# Fitting a minibinder to a cupin surface

The surface this binder covers on an Actinomycetes cupin is a largely nonpolar stretch of β-sheet, bordered by loops that offer small side chains and exposed backbone. The 75-residue minibinder meets it with its first and third helices and its C-terminus.

Target sequence: MTLAGKNLDTPDQKRSFEHGDMNVVTIAGATIVRAVFNPGWCWSTDIKPAAGTASCQVPHTGIVLSGRFAVRMDDGSETEFGPGDGHVISAGHDAWVVGDEPCVLIDIASAPPDAG

Starting binder: SEKLTPAERAQQEAIFMRDFSNIVDAKMKEAEAAGVSKRTAKRLARRAKRRARRLVKRMSDQALQTAVARFYLLQ

Computed backbone of the complex, before any changes:
Amino acid sequence: MTLAGKNLDTPDQKRSFEHGDMNVVTIAGATIVRAVFNPGWCWSTDIKPAAGTASCQVPHTGIVLSGRFAVRMDDGSETEFGPGDGHVISAGHDAWVVGDEPCVLIDIASAPPDAG
Amino acid sequence: SEKLTPAERAQQEAIFMRDFSNIVDAKMKEAEAAGVSKRTAKRLARRAKRRARRLVKRMSDQALQTAVARFYLLQ
Repeated sequence: MTLAGKNLDTPDQKRSFEHGDMNVVTIAGATIVRAVFNPGWCWSTDIKPAAGTASCQVPHTGIVLSGRFAVRMDDGSETEFGPGDGHVISAGHDAWVVGDEPCVLIDIASAPPDAG
Repeated sequence: SEKLTPAERAQQEAIFMRDFSNIVDAKMKEAEAAGVSKRTAKRLARRAKRRARRLVKRMSDQALQTAVARFYLLQ
């Protein structure tokens, strides 16, 4: 049985950049991320230079707490998410903050069902 | 950094290999567009993934957890 917790305000890892920051905790092998993306944040301008791929290759499952962001998949499909929206985003995408308010979201890393 | 149970360890290894594989495959697609043959790109990807699997098996629980978290920080 597992019962464990951490607080994202005392993260295990933090990255700060021009248009925001990300806090990460790892809890009993679960990875939870809080991202604060300020207006002007865009994956392809802010993250891509360090990521080394044409688009983001990490899948995301999560929820928006405040603000809005848009996602465009490599196939061209596009969706905007706002407060209370859950999201499932596969590898191969770009993303950016929509509007004049920060987007605050929580993502949780997940493994394939047969990972073992 | 916590010590992982065997099940928790396996999940972290799977996440690492999924994310690493996605990145490698994307880089090889870019290499193909730049003129590398499909056969060469496929071989390079398999070699990189094999090396990564060996590395992951030797990593401490803390190092693995840090590496998984960095995919989300850097991608």

All structures and binding effects here are computed predictions, not experimental findings. Each candidate is made from the baseline, the best design so far.

## 1. A14L/D19G/K27R

In helix 1, A14 and D19 graze the target, while K27 rests on target T53. What these replacements do to predicted binding is weaken it sharply. No reliable pose emerges; glycine may destabilize the helix, though its effect is not isolated.

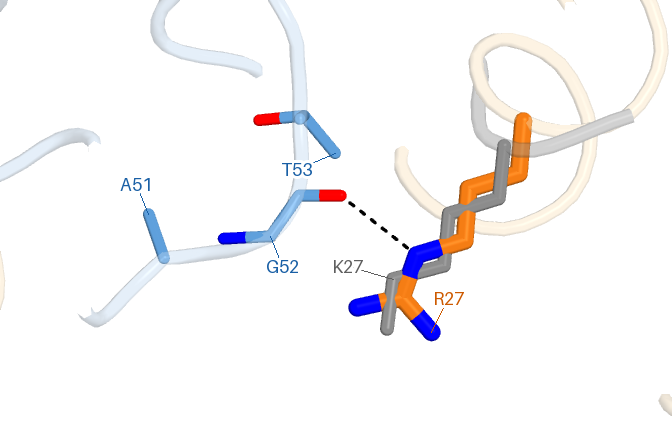
K27R near target A51, G52 and T53, with the old side chain gray, the new one orange and target residues blue. Throughout, dashed lines are the polar contacts of just the one model drawn; the text follows the consensus of the predictions, so the two can differ.

## 2. Q11L/E30I/R70K

Binder Q11 and R70 brush target A111 and Q13, respectively, and E30 hydrogen-bonds to the target's A54 backbone. Benchmarked against the baseline, this candidate ranks about equally for predicted binding and is not kept. L11 packs against target A111 and I30 against T53, perhaps offsetting hydrogen bonds lost at binder positions 30 and 75.

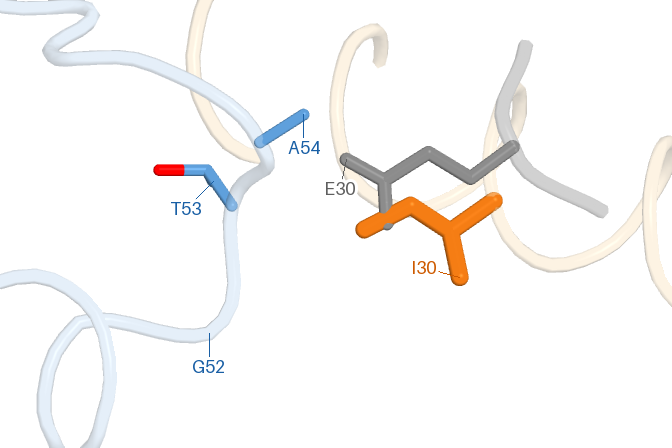
E30I beside target G52, T53 and A54.

## 3. N22T/L73I/Q75R

Binder N22 bonds to the target's Q57 backbone, L73 lies across the sheet, and terminal Q75 hydrogen-bonds to target W43, A51, T53 and Q57. If you make these replacements, predicted binding drops steeply. The binder cannot be placed confidently; arginine may fit poorly into the glutamine's network.

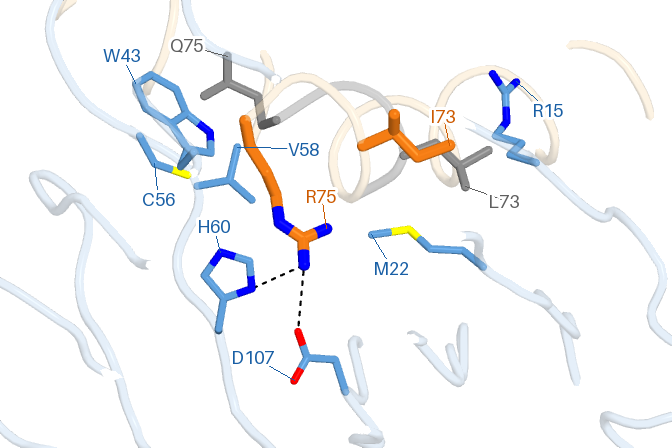
L73I/Q75R among target R15, M22, W43 and V58.

## 4. E8M/I15N/K27A

Along helix 1, E8 touches target A28, I15 covers target A109 through A111, and K27 meets target T53. According to the model, this set greatly decreases binding. The pose is uncertain, plausibly because asparagine puts a polar group where isoleucine supplies nonpolar packing.

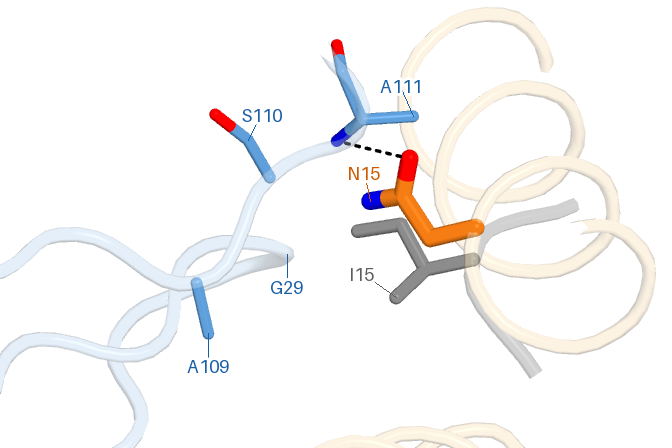
I15N against target G29, A109, S110 and A111.

## 5. E2K/E8S/A69L

Binder E2 skims target K6 and A28, E8 meets target A28, and A69 in helix 3 sits on target V24. As for this candidate, it is predicted to bind far more loosely. Yet K2 forms a salt bridge with target D12, S8 gains backbone partners, and L69 reaches target Q13 and R15. Binder R18 and L73 lose contacts, suggesting that leucine's bulk shifts the fit.

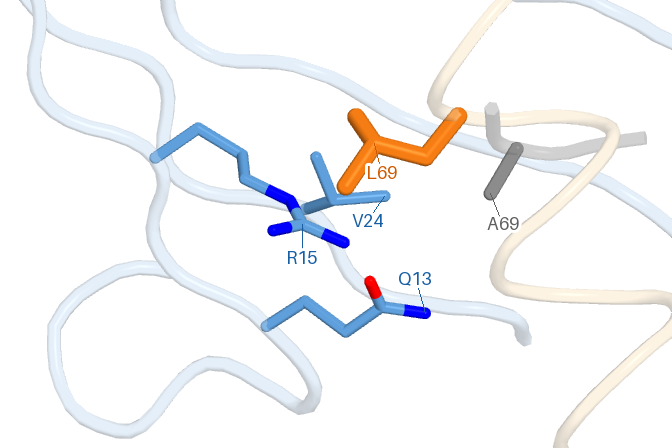
A69L over target Q13, R15 and V24.

## 6. A10S/L74I/Q75L

Binder A10 has no steady partner, L74 grazes the target, and Q75 holds the terminal hydrogen bonds. What this set does to modelled binding is weaken it severely. L75 only packs against target A51. Losing the polar network is the likely cost, since a leucine side chain cannot hydrogen-bond.

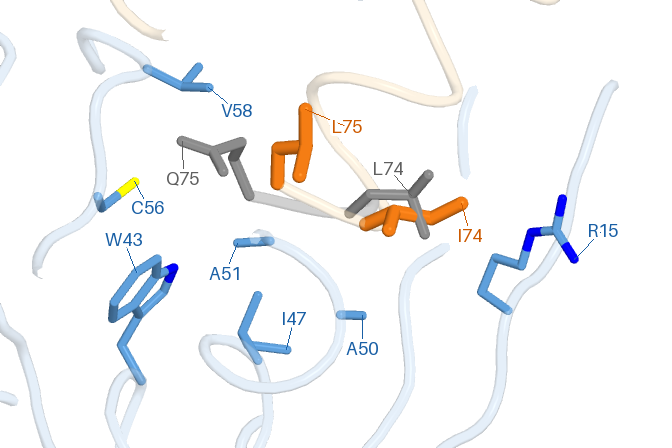
L74I/Q75L near target W43, I47, A51 and V58.

## 7. E8F/Q11L/A69F

Binder E8 and A69 rest on target A28 and V24, while Q11 just reaches target A111. Against the baseline, this candidate ranks far lower for predicted binding. No dependable complex results. Like leucine, phenylalanine may be too large for position 69.

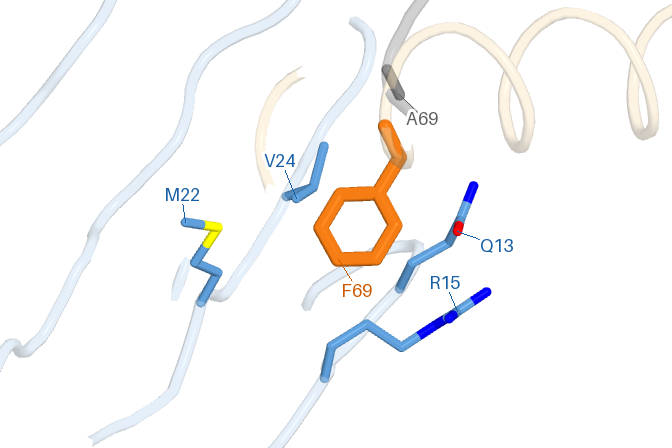
A69F over target Q13, R15, M22 and V24.

## 8. E8P/N22T/Y72F

Binder E8 contacts target A28, N22 engages target Q57, and Y72 nestles among target V33, V58 and A109. Make these replacements and expected binding falls a long way. Without a trustworthy pose, I cannot separate a helix-disrupting proline from the lost amide or hydroxyl.

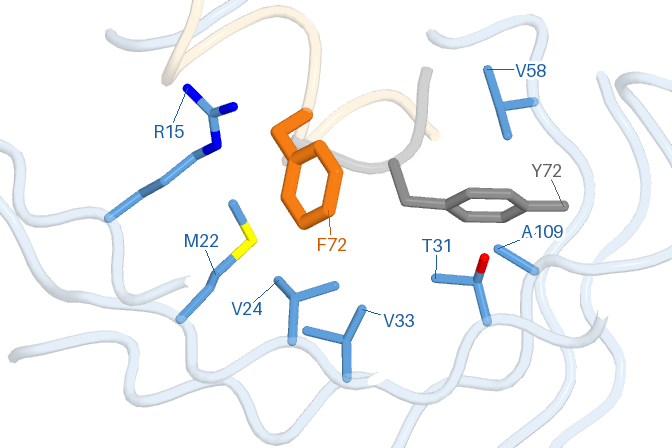
Y72F among target V24, V33, V58 and A109.

## 9. A14E/D19R/F71A

All three binder residues make only glancing contact, A14 around target P112, and D19 and F71 at target V58. According to the model, the replacements decrease binding drastically. No convincing placement appears; long charged side chains may suit these nonpolar neighbours poorly.

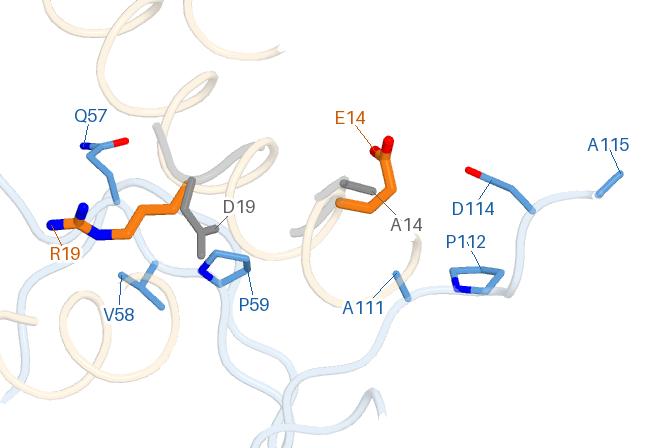
A14E/D19R near target V58, P59, A111 and P112.

## 10. E8Q/R18W/K29R

Binder E8 touches target A28, and K29 has no steady contact. R18 lies against target P59 and P112 and bonds to the S110 backbone. As for this combination, it is predicted to bind more tightly and becomes the baseline.

W18 spreads over target P59, A111, P112 and A115, Q8 adds a hydrogen bond to target T2, and R29 grazes target Q57. Aromatic rings stack well on prolines, which probably outweighs the arginine's lost hydrogen bond, although no replacement is tested alone.

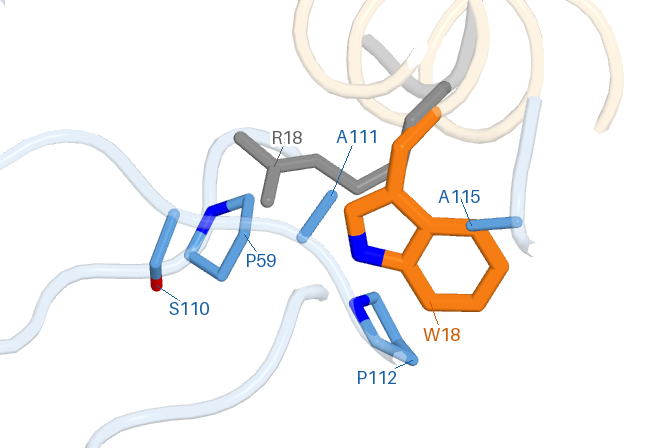
R18W against target P59, A111, P112 and A115.

## 11. E2D/D19K/F71W

In this baseline, E2 forms a salt bridge with target K6, while D19 and F71 skim target V58. What the replacements do to computed binding is weaken it greatly. K19 gains contacts with target V58 and P59, but D2 and W71 hold nothing steadily, and binder K27, T66 and Y72 each lose an interaction. The local gain seems to come with a poorer overall fit.

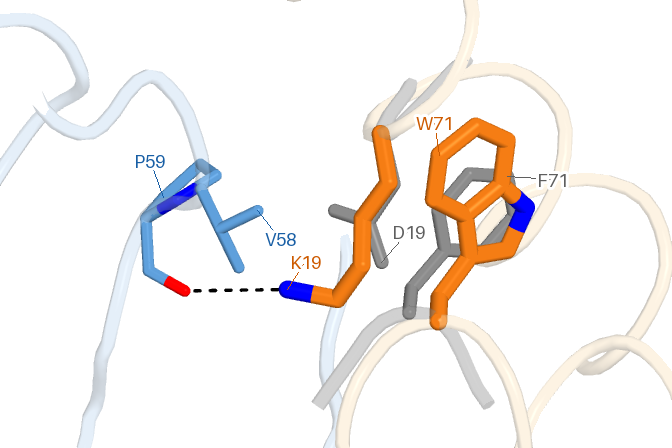
D19K/F71W near target V58 and P59.

## 12. Q12F/V68Y/L74W

Binder Q12 bonds to the target's G29 backbone, V68 sits on target T31, and L74 lies at the rim. Compared with the baseline, this candidate ranks much lower for predicted binding. Its pose is unresolved. The aromatics may crowd the interface, and phenylalanine cannot replace the glutamine's hydrogen bond.

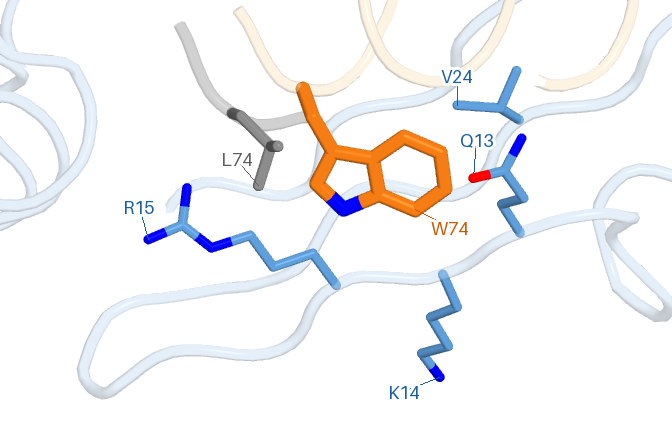
L74W, laid onto the earlier design's pose, near target Q13, K14, R15 and V24.

## 13. E30Y/R70I/F71Y

Binder E30 engages target T53 and A54, while R70 and F71 touch the target lightly. If you make this set, modelled binding goes down sharply. Y30 and I70 find no steady partner, and binder T66 loses its backbone bond to target Q13. Letting go of the target's T53 loop may contribute.

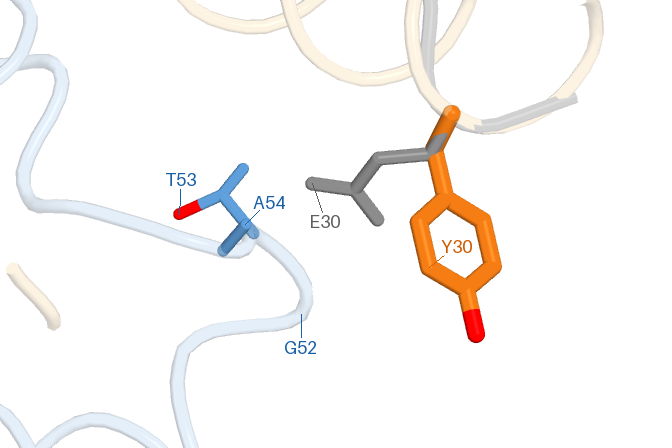
E30Y beside target G52, T53 and A54.

## 14. A14L/I23Q/E30R

Binder A14 and I23 are marginal contacts, whereas E30 holds that same loop. According to the model, these replacements strongly decrease binding. With no credible pose, the contacts cannot tell us why.

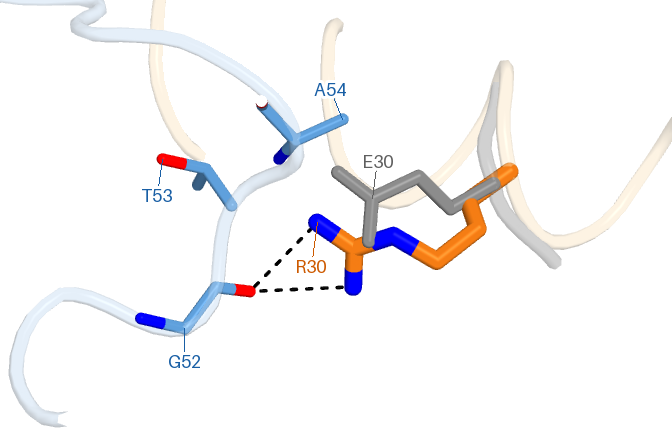
E30R beside target G52, T53 and A54.

## 15. Q8S/N22A/L74D

Binder Q8 bonds to target T2, N22 lies against target Q57 and A91, and L74 brushes target I47 and its neighbours. As for binding, the prediction is a far looser complex. The placement is unreliable; shortening two contacting side chains and adding charge near a nonpolar rim could each hurt.

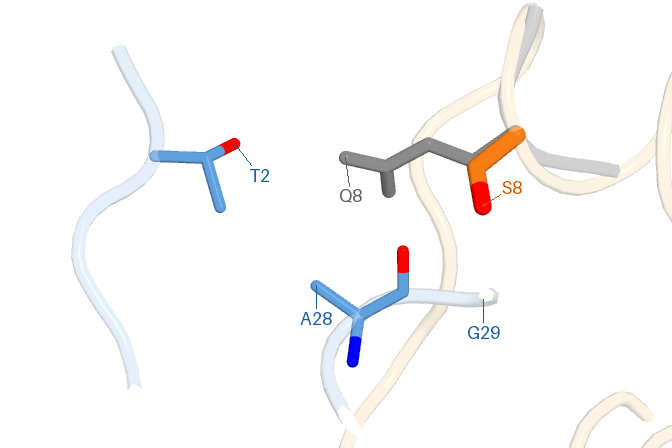
Q8S, laid onto the earlier design's pose, near target T2, A28 and G29.

## 16. Q11F/D19N/T66D

Binder Q11 now lacks a steady contact, D19 skims target V58 and P59, and the T66 backbone bonds to target Q13. What these replacements do to predicted binding is strengthen it, and all three enter the baseline.

F11 settles on target A111, N19 packs against target V58, and N22 regains the bond to the target's Q57 backbone that it lost in candidate 10. D66 merely grazes target Q13. A neutral amide is probably easier to bury beside valine than a carboxylate, and the ring adds nonpolar cover, but their contributions are not separated.

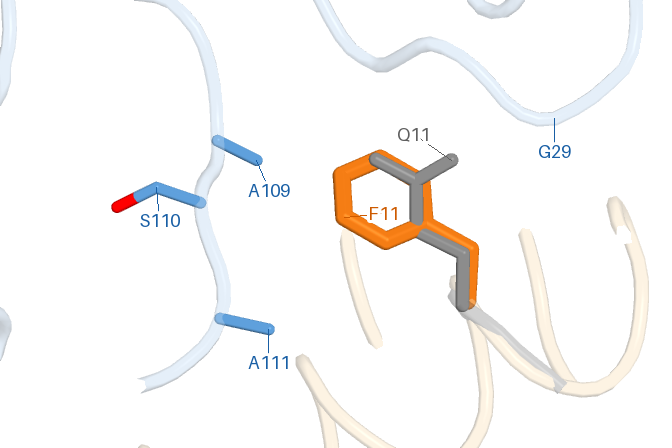
Q11F near target G29, A109, S110 and A111.

## 17. I15V/R29L/Y72V

Binder I15 and Y72 both contact target A109, with Y72 also spanning target V33 and V58; R29 is peripheral. Benchmarked against the baseline, this candidate ranks lower for predicted binding. Neither valine packs against target A109. V72 instead meets target V24, T31 and V33, while binder Q75 loses its bonds to target W43 and Q57. The smaller side chains apparently let helix 3 reseat and displace the terminus.

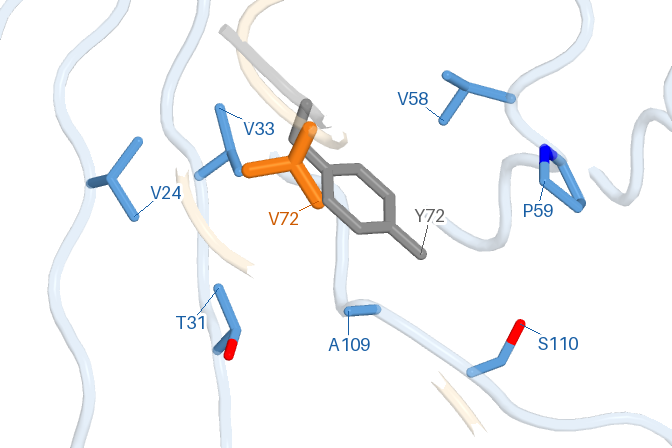
Y72V among target V24, T31, V33, V58 and A109.

## 18. F11N/W18Y/E30Q

Binder F11 rests on target A111, W18 covers target P59 and P112, and E30 bonds to the target's A54 backbone. Make these replacements and predicted binding stays about where it is, so the baseline stands. Y18 still covers both prolines and Q30 keeps the hydrogen bond. N11 gives up its packing, suggesting that a ring there is dispensable.

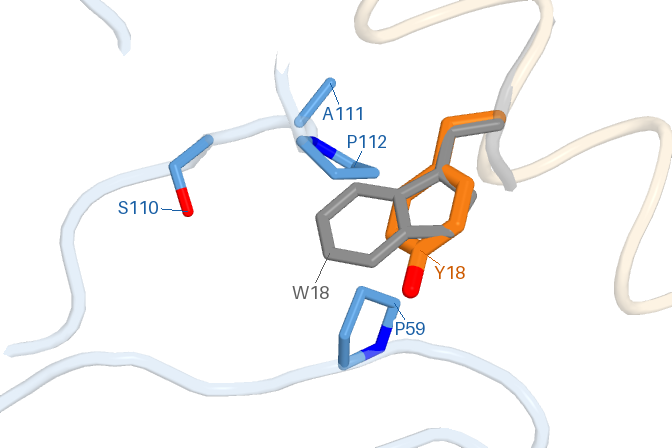
W18Y against target P59, S110, A111 and P112.

## The resulting design and the target's preferences

The best design is candidate 16, carrying E8Q/Q11F/R18W/D19N/K29R/T66D. It ranks far above the start for predicted binding, with a confidently modelled interface.

Final binder: SEKLTPAQRAFQEAIFMWNFSNIVDAKMREAEAAGVSKRTAKRLARRAKRRARRLVKRMSDQALQDAVARFYLLQ

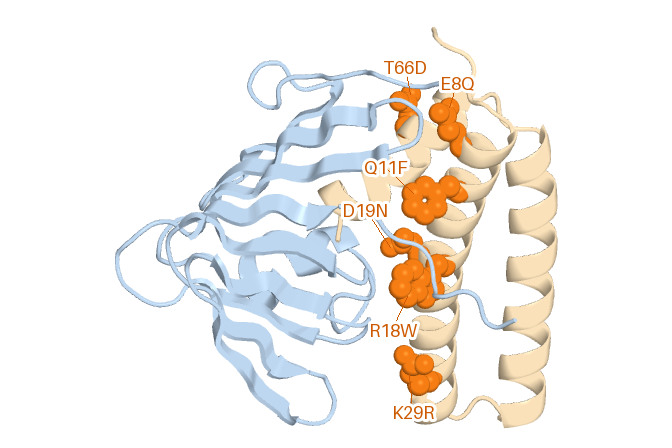
The final complex, with the target pale blue, the binder pale orange and side chains that differ from the start as orange spheres.

On helix 1, the predictions favor an aromatic at 18 against target P59 and P112, isoleucine at 15, and a compact neutral amide at 19. Amides at binder positions 8, 12 and 22 supply hydrogen bonds to the target's loops. Position 30 accepts glutamate, glutamine or isoleucine, each keeping hold of target T53 or A54.

On helix 3, they favor a small A69 over target V24, followed by Y72 and L73 packed against the sheet, with Q75 anchoring the terminus through hydrogen bonds.

They argue against bulk at binder position 69, glycine or long positive side chains at 19, tyrosine or arginine at 30, shrinking 15 and 72 together, and replacing Q75. Because every candidate changes three residues, each of these preferences remains an inference.